Researcher: The target is a Vibrio solute-binding protein family 3/N-terminal domain-containing protein.

Target sequence: MMKGSRAVGLLLSVLLSLNGYAKSITIGIENINYYPLYAYDKSMDSYSGYVPELLNNFGQAYGYKVDYLALPINRLYKKFYSGEIDAKFPDSDLWNTESRVGYQINYSTPVIELEEVMYVQQKDKDLRLANFNKLGIVRGMTPWKLSEEIESGQLKVLEADNPELLLEMVFKGRVQGVVMDRSVGQFLLSQMDQSISLDVNTWLLESDGGSYHLSNINNPSLISDFNQYLITHAEQVSQLQAKYGIKAAE

Starting minibinder sequence: MSKGFRIRIYESASYIFIKIRNSEDYLIPVYIKGFKKDGLYYRRIVVQDDKTKLRATVSSKSPEVAKAKALIVAALGVLYLIAKHLSE

Predicted starting complex, target first:
């Protein structure tokens, strides 16, 4: 005879959703336009894209009231380490490694598998690493694939506040290249002045990017719940990825 | 005449990145990305230099075996590129 915590747990989860009983969590997210993955619209104070919708659906399923806090990357790290937010997105164990010493950080399984590409001027589509000396990054990003070239002094880094400015900097020749997810770069370029035309260089960076994770310090149950949601709702997650044109894992 | 190769390794749970460089700035980046699909652990390998890009994929039911296969394949790719470079 089936009886027990599974049936009671499911009923309680439904009742909490119906009655508005929710565990409030604040998720810090980057305040940039990285559509279709995630995007903060400053003028509307709104979030859109695959990740906010995924996290909202997770919250509905698990009884979390999800609130977002959009911050510049460096301030997001500060809030994360201070414990002022319940989770951070995006995150990776390859980022900000010196500042993580002494913290026990929980990471979800991959939320996004990146296809990172180097956007360059058309004349530089075949530029090789030996002649690559100027890289643009969003302030606070970790260009870990190019860390040796930066450490040696070969590659100079110029920072900008958002991805759109970086694409303009490449177009104007202030930097030779910028790295971003292919779908993000395609979207941003489609929204910019049609005279702005850039190419992808496949020699400066391997396109298999890292992955983006949800992370936290003080609440491993939140991360384990999210991992379980990704498993149990895999079909719904796959459909959401297709809605936004997000490449599924091969 | 080349002297030796310097190797730097960056590793996370699902990603291994290796930079191999000699004193003449001949560079071979190696990218090994892991993923799981249909109960198997995969590693996609890219080994490249300034002229050639080599790709391979390996898999195993064991994540440790998949990683070992990937490192072996990557090493063979590196040796191939070095040999080709020296023969020019």
């Amino acid at each position: 005879m089936m009886k027990g915590s599974r049936a009671v747990g499911l009923l309680l989860s439904v009742l909490l959703s119906l009655n508005g009983y929710a565990k409030s969590i604040t998720i810090g997210i980057e305040n940039i336009n990285y559509y279709p993955l995630y995007a903060y619209d400053k003028s509307m104070d709104s979030y859109s894209g695959y990740v906010p919708e995924l996290l909202n659906n997770f919250g509905q399923a698990y009884g979390y009231k999800v609130d977002y806090l959009a911050l510049p990357i460096n301030r997001l790290y500060k809030k994360f380490y201070s414990g002022e937010i319940d989770a951070k997105f995006p995150d990776s164990d390859l980022w900000n490694t010196e500042s993580r010493v002494g913290y026990q950080i929980n990471y979800s399984t991959p939320v996004i598998e990146l296809e990172e590409v180097m956007y360059v001027q058309q004349k530089d589509k075949d530029l090789r690493l030996a002649n690559f000396n100027k890289l643009g990054i969003v302030r606070g990003m970790t260009p870990w694939k190019l860390s040796e070239e930066i450490e040696s002094g070969q590659l100079k880094v110029l920072e900008a506040d958002n991805p759109e400015l970086l694409l303009e900097m490449v177009f104007k020749g202030r930097v030779q290249g910028v790295v971003m997810d292919r779908s993000v770069g395609q979207f941003l370029l489609s929204q910019m002045d049609q005279s702005i035309s850039l190419d992808v260089n496949t020699w400066l960076l391997e396109s298999d990017g890292g992955s983006y994770h949800l992370s936290n310090i003080n609440n491993p149950s939140l991360i384990s719940d999210f991992n379980q949601y990704l498993i149990t709702h895999a079909e719904q997650v796959s459909q959401l990825q297709a809605k936004y044109g997000i490449k599924a894992a091969e | 005449m080349s002297k030796g190769f310097r190797i730097r390794i960056y590793e996370s749970a699902s990603y291994i990145f290796i930079k191999i460089r000699n004193s003449e700035d001949y560079l071979i980046p190696v990218y090994i990305k892991g993923f799981k699909k249909d109960g198997l652990y995969y590693r996609r390998i890219v080994v490249q230099d300034d002229k050639t890009k080599l790709r391979a994929t390996v898999s195993s039911k064991s994540p440790e075996v998949a990683k070992a296969k990937a490192l072996i394949v990557a090493a063979l790719g590196v040796l191939y590129l070095i040999a080709k470079h020296l023969s020019e």

Modeller: All structures and binding effects here come from computational prediction, not laboratory measurement.

Researcher: Would a binder with Tyr10Arg and Lys33Glu bind better or worse than the starting design?

Modeller: Far worse, by prediction, with no reliable placement on the target. Tyr10, on the binder's first strand, hydrogen-bonds to target Ser147. Lys33, on the third, pairs with target Glu113 and lies against Asp208. Glutamate could be repelled there, but either change may be responsible. The starting design remains the incumbent.

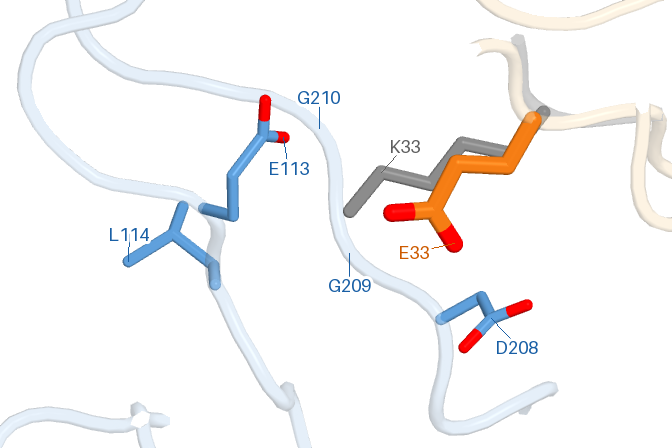
Lys33Glu overlaid on the earlier pose near target Glu113 and Asp208, with the old side chain gray, the new one orange and target residues blue. Dashes in these pictures mark polar contacts in a single prediction; the text goes by what most predictions agree on, which may be fewer bonds.

Researcher: Does Tyr15Leu reduce the binder's affinity?

Modeller: Yes, predicted affinity falls sharply, and the binding position becomes uncertain. Tyr15, on the second strand, rests against target Trp144 and Gly210 and hydrogen-bonds to the backbone of Asp208. Leucine has neither the ring nor the hydroxyl, so one or both probably matter.

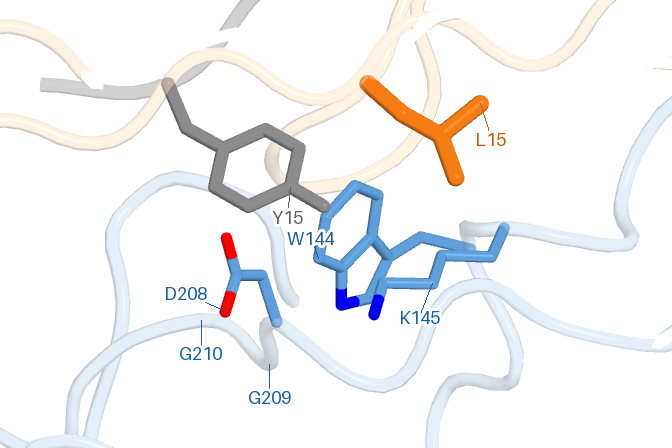
Tyr15Leu overlaid on the earlier pose near target Trp144, Asp208 and Gly210.

Researcher: After Tyr10Leu and Arg43Tyr, does the binder attach better?

Modeller: No, it is predicted to attach far less well, without a dependable pose. Leucine cannot make Tyr10's hydrogen bond to target Ser147, while Arg43, on the fourth strand, has no lasting target contact to lose. Suspicion falls on losing Tyr10, though that change is not isolated.

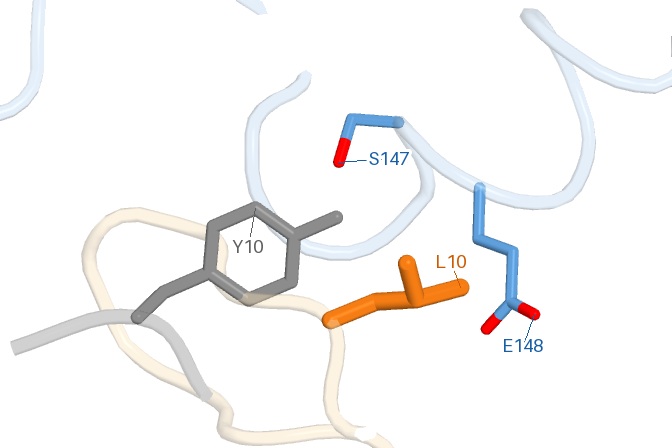
Tyr10Leu overlaid on the earlier pose near target Ser147 and Glu148.

Researcher: With Lys19Asp, would the complex be more or less stable?

Modeller: Much less stable in the model, which finds no convincing arrangement. Lys19, on the second strand, forms a salt bridge with target Glu149 and hydrogen-bonds to the backbone of Lys145. Aspartate cannot donate that bond and probably repels the glutamate.

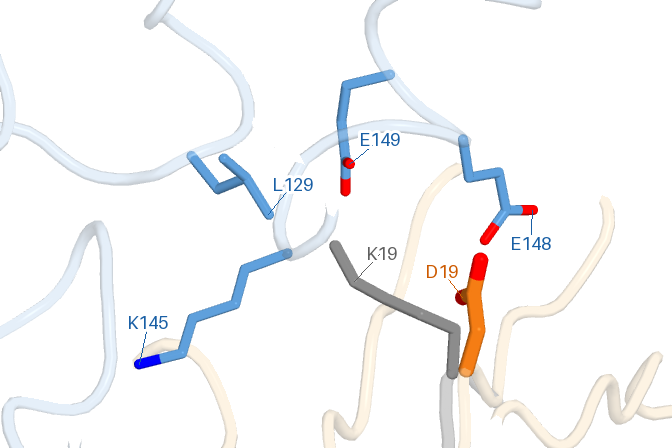
Lys19Asp overlaid on the earlier pose near target Lys145, Glu148 and Glu149.

Researcher: Would Leu27Val bind better or worse than the incumbent?

Modeller: Far better, the prediction says, so it becomes the incumbent. Both side chains sit against target Leu129 from the third strand. Elsewhere, binder Tyr31 gains a hydrogen bond to the backbone of target Glu206, and binder Lys53 settles against target Thr202. Valine is smaller and suits strands, which may help its neighbours seat themselves.

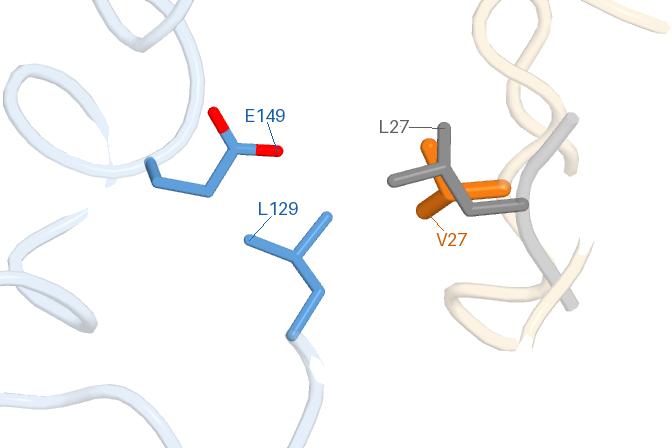
Leu27Val beside target Leu129 and Glu149.

Researcher: Do Tyr31Arg and Gln48Arg reduce affinity?

Modeller: Yes, computed affinity drops steeply, and no pose is trustworthy. Tyr31 lies against target Glu206 and bonds to its backbone, while Gln48, on the fourth strand, bonds to the backbone of target Trp203. Long, flexible arginines may fit these spots poorly despite the nearby acid, but their effects cannot be separated.

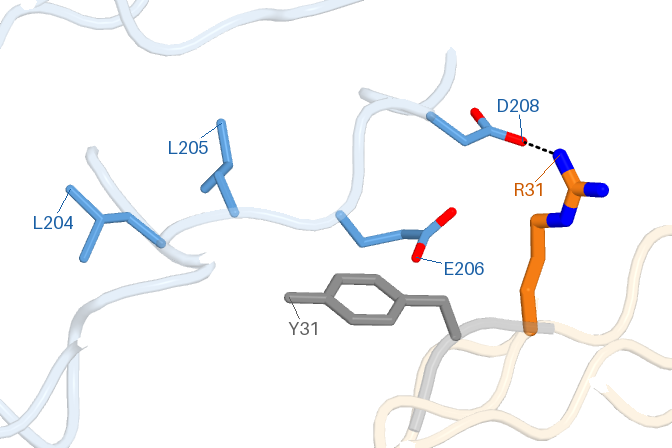
Tyr31Arg near target Leu204, Leu205, Glu206 and Asp208.

Researcher: Does the binder attach better after Phe17Asp and Arg21His?

Modeller: No, modelled attachment is far weaker, with no clear placement. On the second strand, Phe17 covers target Trp144 and Lys145, and Arg21 forms salt bridges with target Glu148 and Glu149. Aspartate removes a nonpolar ring, and histidine is shorter than arginine and mostly uncharged. Either loss could account for it.

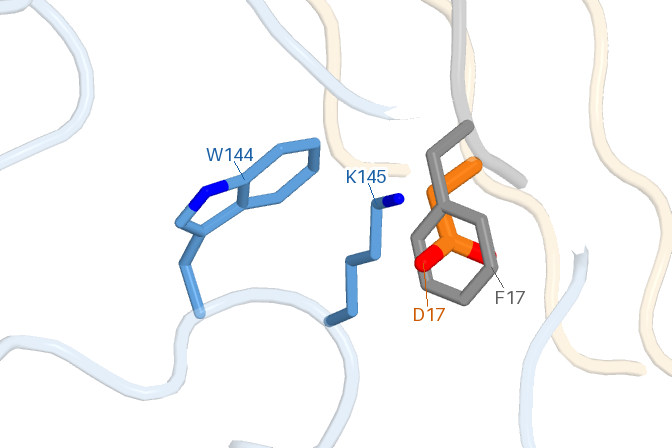
Phe17Asp beside target Trp144 and Lys145.

Researcher: Would Lys19Arg make the complex more or less stable?

Modeller: Less stable, by prediction. Arginine keeps the bonds to target Lys145 and Glu149 and also touches Glu148. However, binder Arg8 loses its salt bridge to that Glu148, and binder Tyr10 leaves target Trp144. The bulkier group may disturb its neighbours, outweighing new contacts by binder Tyr31 and Lys33.

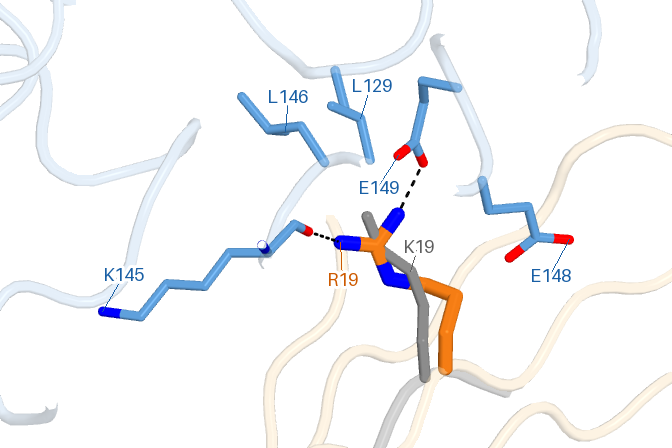
Lys19Arg near target Lys145, Glu148 and Glu149.

Researcher: Would Asn22Leu with Gly34Ala bind better or worse?

Modeller: Better in the prediction, and both changes join the incumbent. These positions, on the second and third strands, make no steady target contact before or after, and binder Val27 even loosens from target Leu129. The contacts do not explain the gain, though a firmer sheet is one possibility.

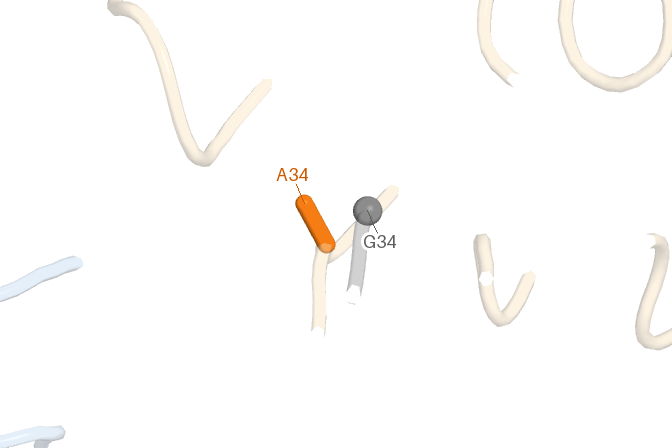
Gly34Ala, with no target residue close enough to be drawn.

Researcher: Do Val27Leu and Asp50Gly reduce affinity?

Modeller: Yes, predicted affinity decreases. Leucine only grazes target Leu129, as valine does, and brushes Trp203. In a binder loop, Asp50 rests against target Arg128 and bonds to it through its own backbone, whereas glycine bonds to target Thr202 instead. The pose shifts, and binder Arg8 loses target Ser147 and Glu151. Undoing the helpful valine may contribute, as may the more flexible loop.

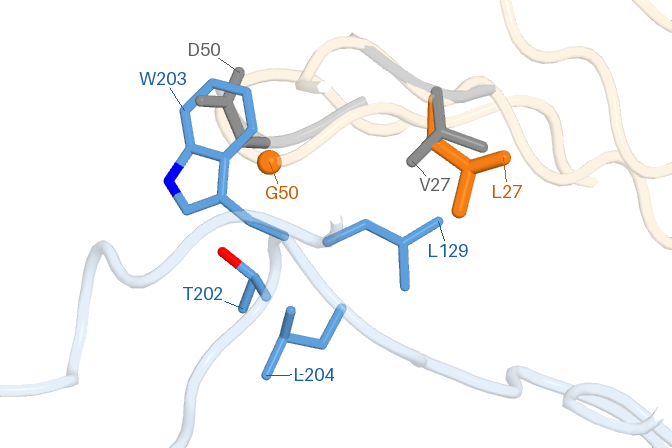
Asp50Gly and Val27Leu near target Leu129, Thr202 and Trp203, with the old binder overlaid on the new pose.

Researcher: After Lys33Arg and Asp49Glu, does the binder attach better?

Modeller: No, it is expected to attach far less well. Arg33 gains a salt bridge to target Asp208 but gives up lysine's bond to the backbone of target Leu114. Binder loop residue 49 loses its faint contact with target Trp203. Elsewhere, binder Ser12 and Ala13 reach target Asp93, while binder Arg8, Tyr15 and Tyr31 lose contacts, suggesting a poorer overall fit.

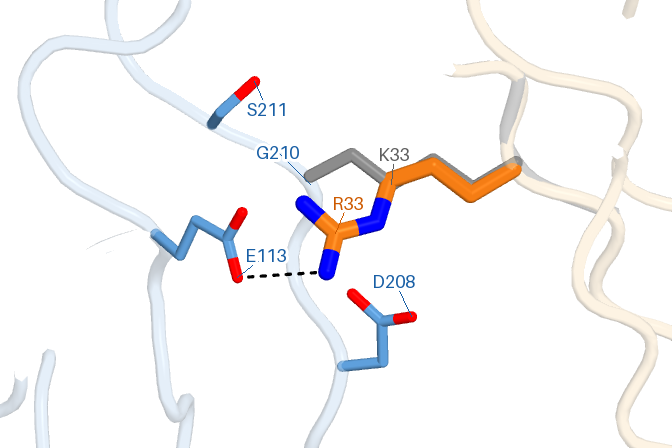
Lys33Arg near target Glu113, Asp208 and Gly210, with the old binder overlaid on the new pose.

Researcher: With Arg44Glu and Asp49Glu, is the complex more or less stable?

Modeller: Far less stable, as modelled. Arg44, on the fourth strand, only skims target Ser207 in the incumbent, and neither new glutamate holds a target contact. Binder Arg8, Tyr10 and Tyr15 lose contacts with target Ser147, Trp144 and Lys145, respectively. The charge reversal may be unwelcome near the target's acidic loop, but Asp49Glu is shared with the previous trial and is also suspect.

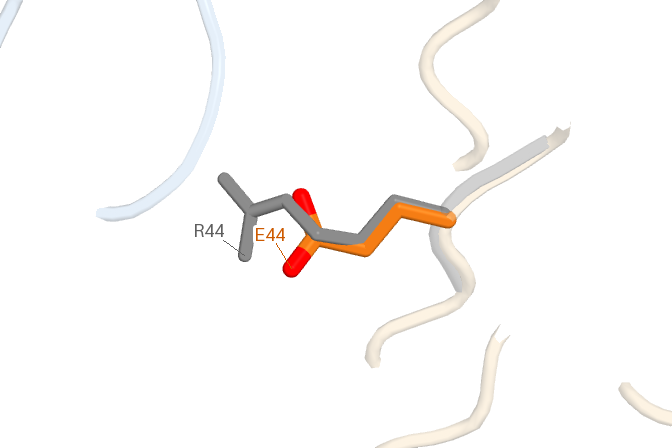
Arg44Glu, with the old binder overlaid on the new pose and no target residue close enough to be drawn.

Researcher: Would Lys19Arg bind better or worse in the present incumbent?

Modeller: Worse again, by prediction. Arginine still holds target Lys145 and Glu149 and touches Glu148. This time binder Tyr31 and Gln48 lose bonds to the backbone of target Glu206 and Thr202. Charge alone seems insufficient here, and lysine's slimmer shape probably matters.

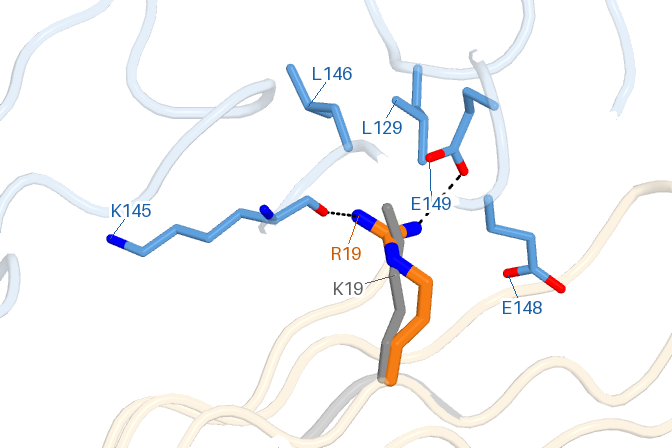
Lys19Arg beside target Lys145, Leu146, Glu148 and Glu149.

Researcher: Do Lys33Pro and Phe35Trp reduce affinity?

Modeller: No, computed affinity is about steady, and the incumbent stays. Proline loses the bond to target Leu114 but still lies against Asp208. Further along the strand, tryptophan keeps phenylalanine's contact with target Glu250 and adds Ala249. Either lysine is dispensable here or the larger ring compensates.

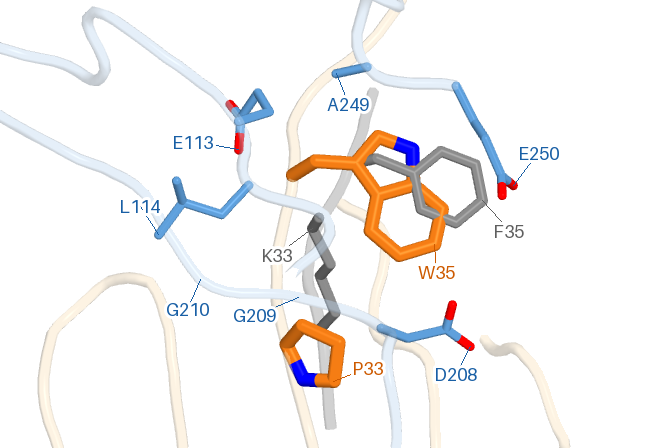
Lys33Pro and Phe35Trp near target Leu114, Asp208, Ala249 and Glu250.

Researcher: Does the binder attach better after Arg55His?

Modeller: No, about as before in the prediction, so Arg55 stays. On the fifth strand, histidine gives up the salt bridge to target Glu206 and makes no lasting replacement. That bridge may add little because binder Lys53 pairs with the same glutamate.

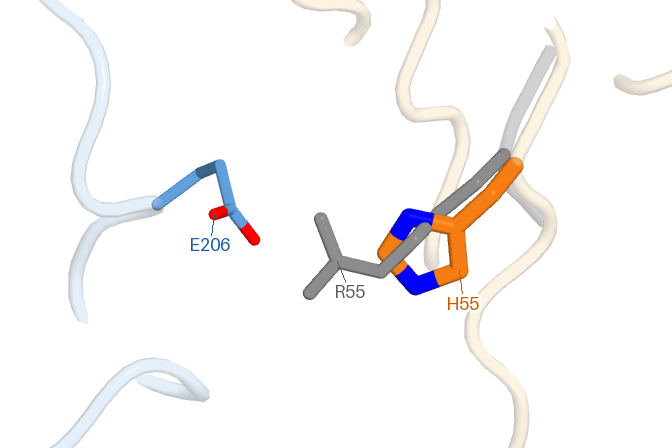
Arg55His near target Glu206.

Researcher: Would Gln48Arg and Lys53Phe make the complex more or less stable?

Modeller: Much less stable, by prediction. Arg48 keeps the bond to the backbone of target Thr202 and gains a salt bridge to Glu206, but loses the bond to Trp203. Lys53, on the fifth strand, hydrogen-bonds to target Thr202, rests against Trp203 and pairs with Glu206, whereas phenylalanine hardly reaches the target. Losing that network is a plausible cause, although Gln48Arg also featured in an earlier steep decline.

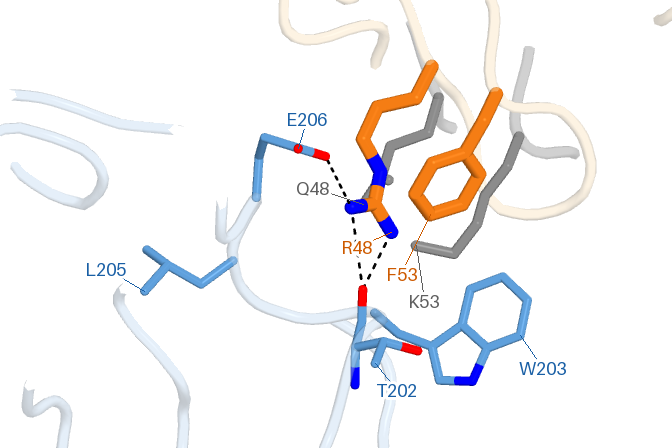
Gln48Arg and Lys53Phe near target Thr202, Trp203 and Glu206.

Researcher: Would Val27Pro with Pro29Arg bind better or worse?

Modeller: Better, the model predicts, making this the incumbent. Position 27 still just brushes target Leu129. On the same strand, Pro29 has no steady contact, but arginine lies along target Leu129 and hydrogen-bonds to the backbone of Trp203 and Leu204. Binder Asp50 gains bonds to the backbone of target Leu129 and Ala130, while Gln48 loses its bond to Thr202. Arginine's reach is a likely contributor, though proline may help too.

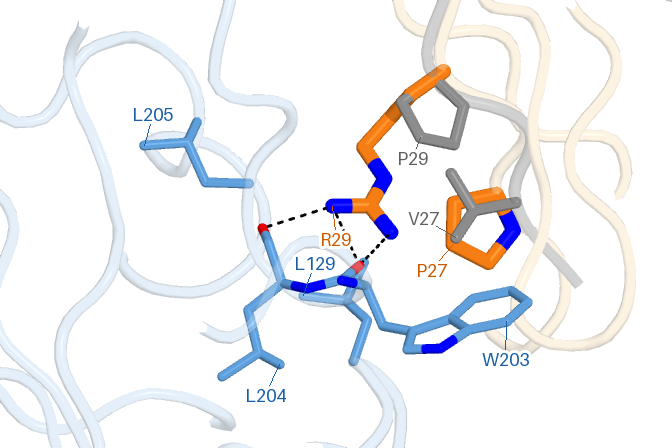
Pro29Arg and Val27Pro near target Leu129, Trp203 and Leu204.

Researcher: Which design is best overall?

Modeller: That incumbent, which differs from the start by Asn22Leu, Leu27Pro, Pro29Arg and Gly34Ala. It is predicted to bind far better, with a confidently modelled interface.

Final sequence: MSKGFRIRIYESASYIFIKIRLSEDYPIRVYIKAFKKDGLYYRRIVVQDDKTKLRATVSSKSPEVAKAKALIVAALGVLYLIAKHLSE

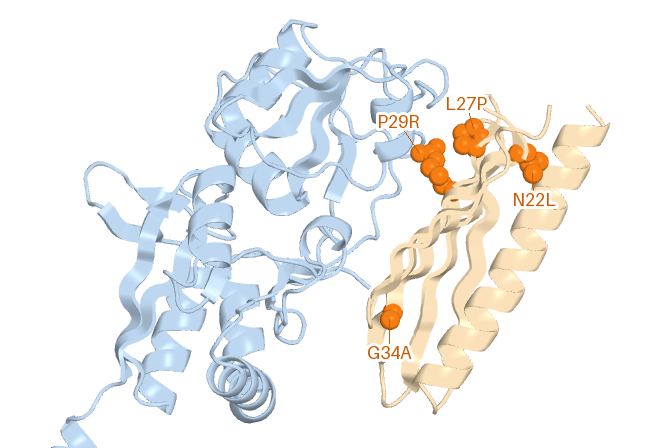
The final complex, with the target pale blue, the binder pale orange and side chains that differ from the start as orange spheres.

Researcher: What does this target want from a binder?

Modeller: The predictions favor a sheet offering aromatic rings and well-fitted positive charges. Binder Tyr10, Tyr15 and Phe17 gather around target Trp144, while binder Arg6, Arg8, Lys19 and Arg21 meet target Glu148, Glu149 and Glu151. Tyr15 and Lys19 have the clearest support, from changes made alone.

Along the target loop from Thr202 to Glu206, the predictions favor hydrogen-bond donors that reach the backbone: binder Arg29, Tyr31, Gln48 and Lys53. Beside target Leu129, a compact residue at binder position 27 appears preferable to leucine, with binder Asp50 holding the same target loop. Binder positions 33, 35 and 55 tolerate some changes.

The predictions argue against removing the central aromatic rings, placing acids opposite the target's acids, or lengthening binder Asp49, though much of that evidence comes from paired changes. They also warn against assuming arginine can stand in for lysine, since a contact gained locally can come with losses across the interface.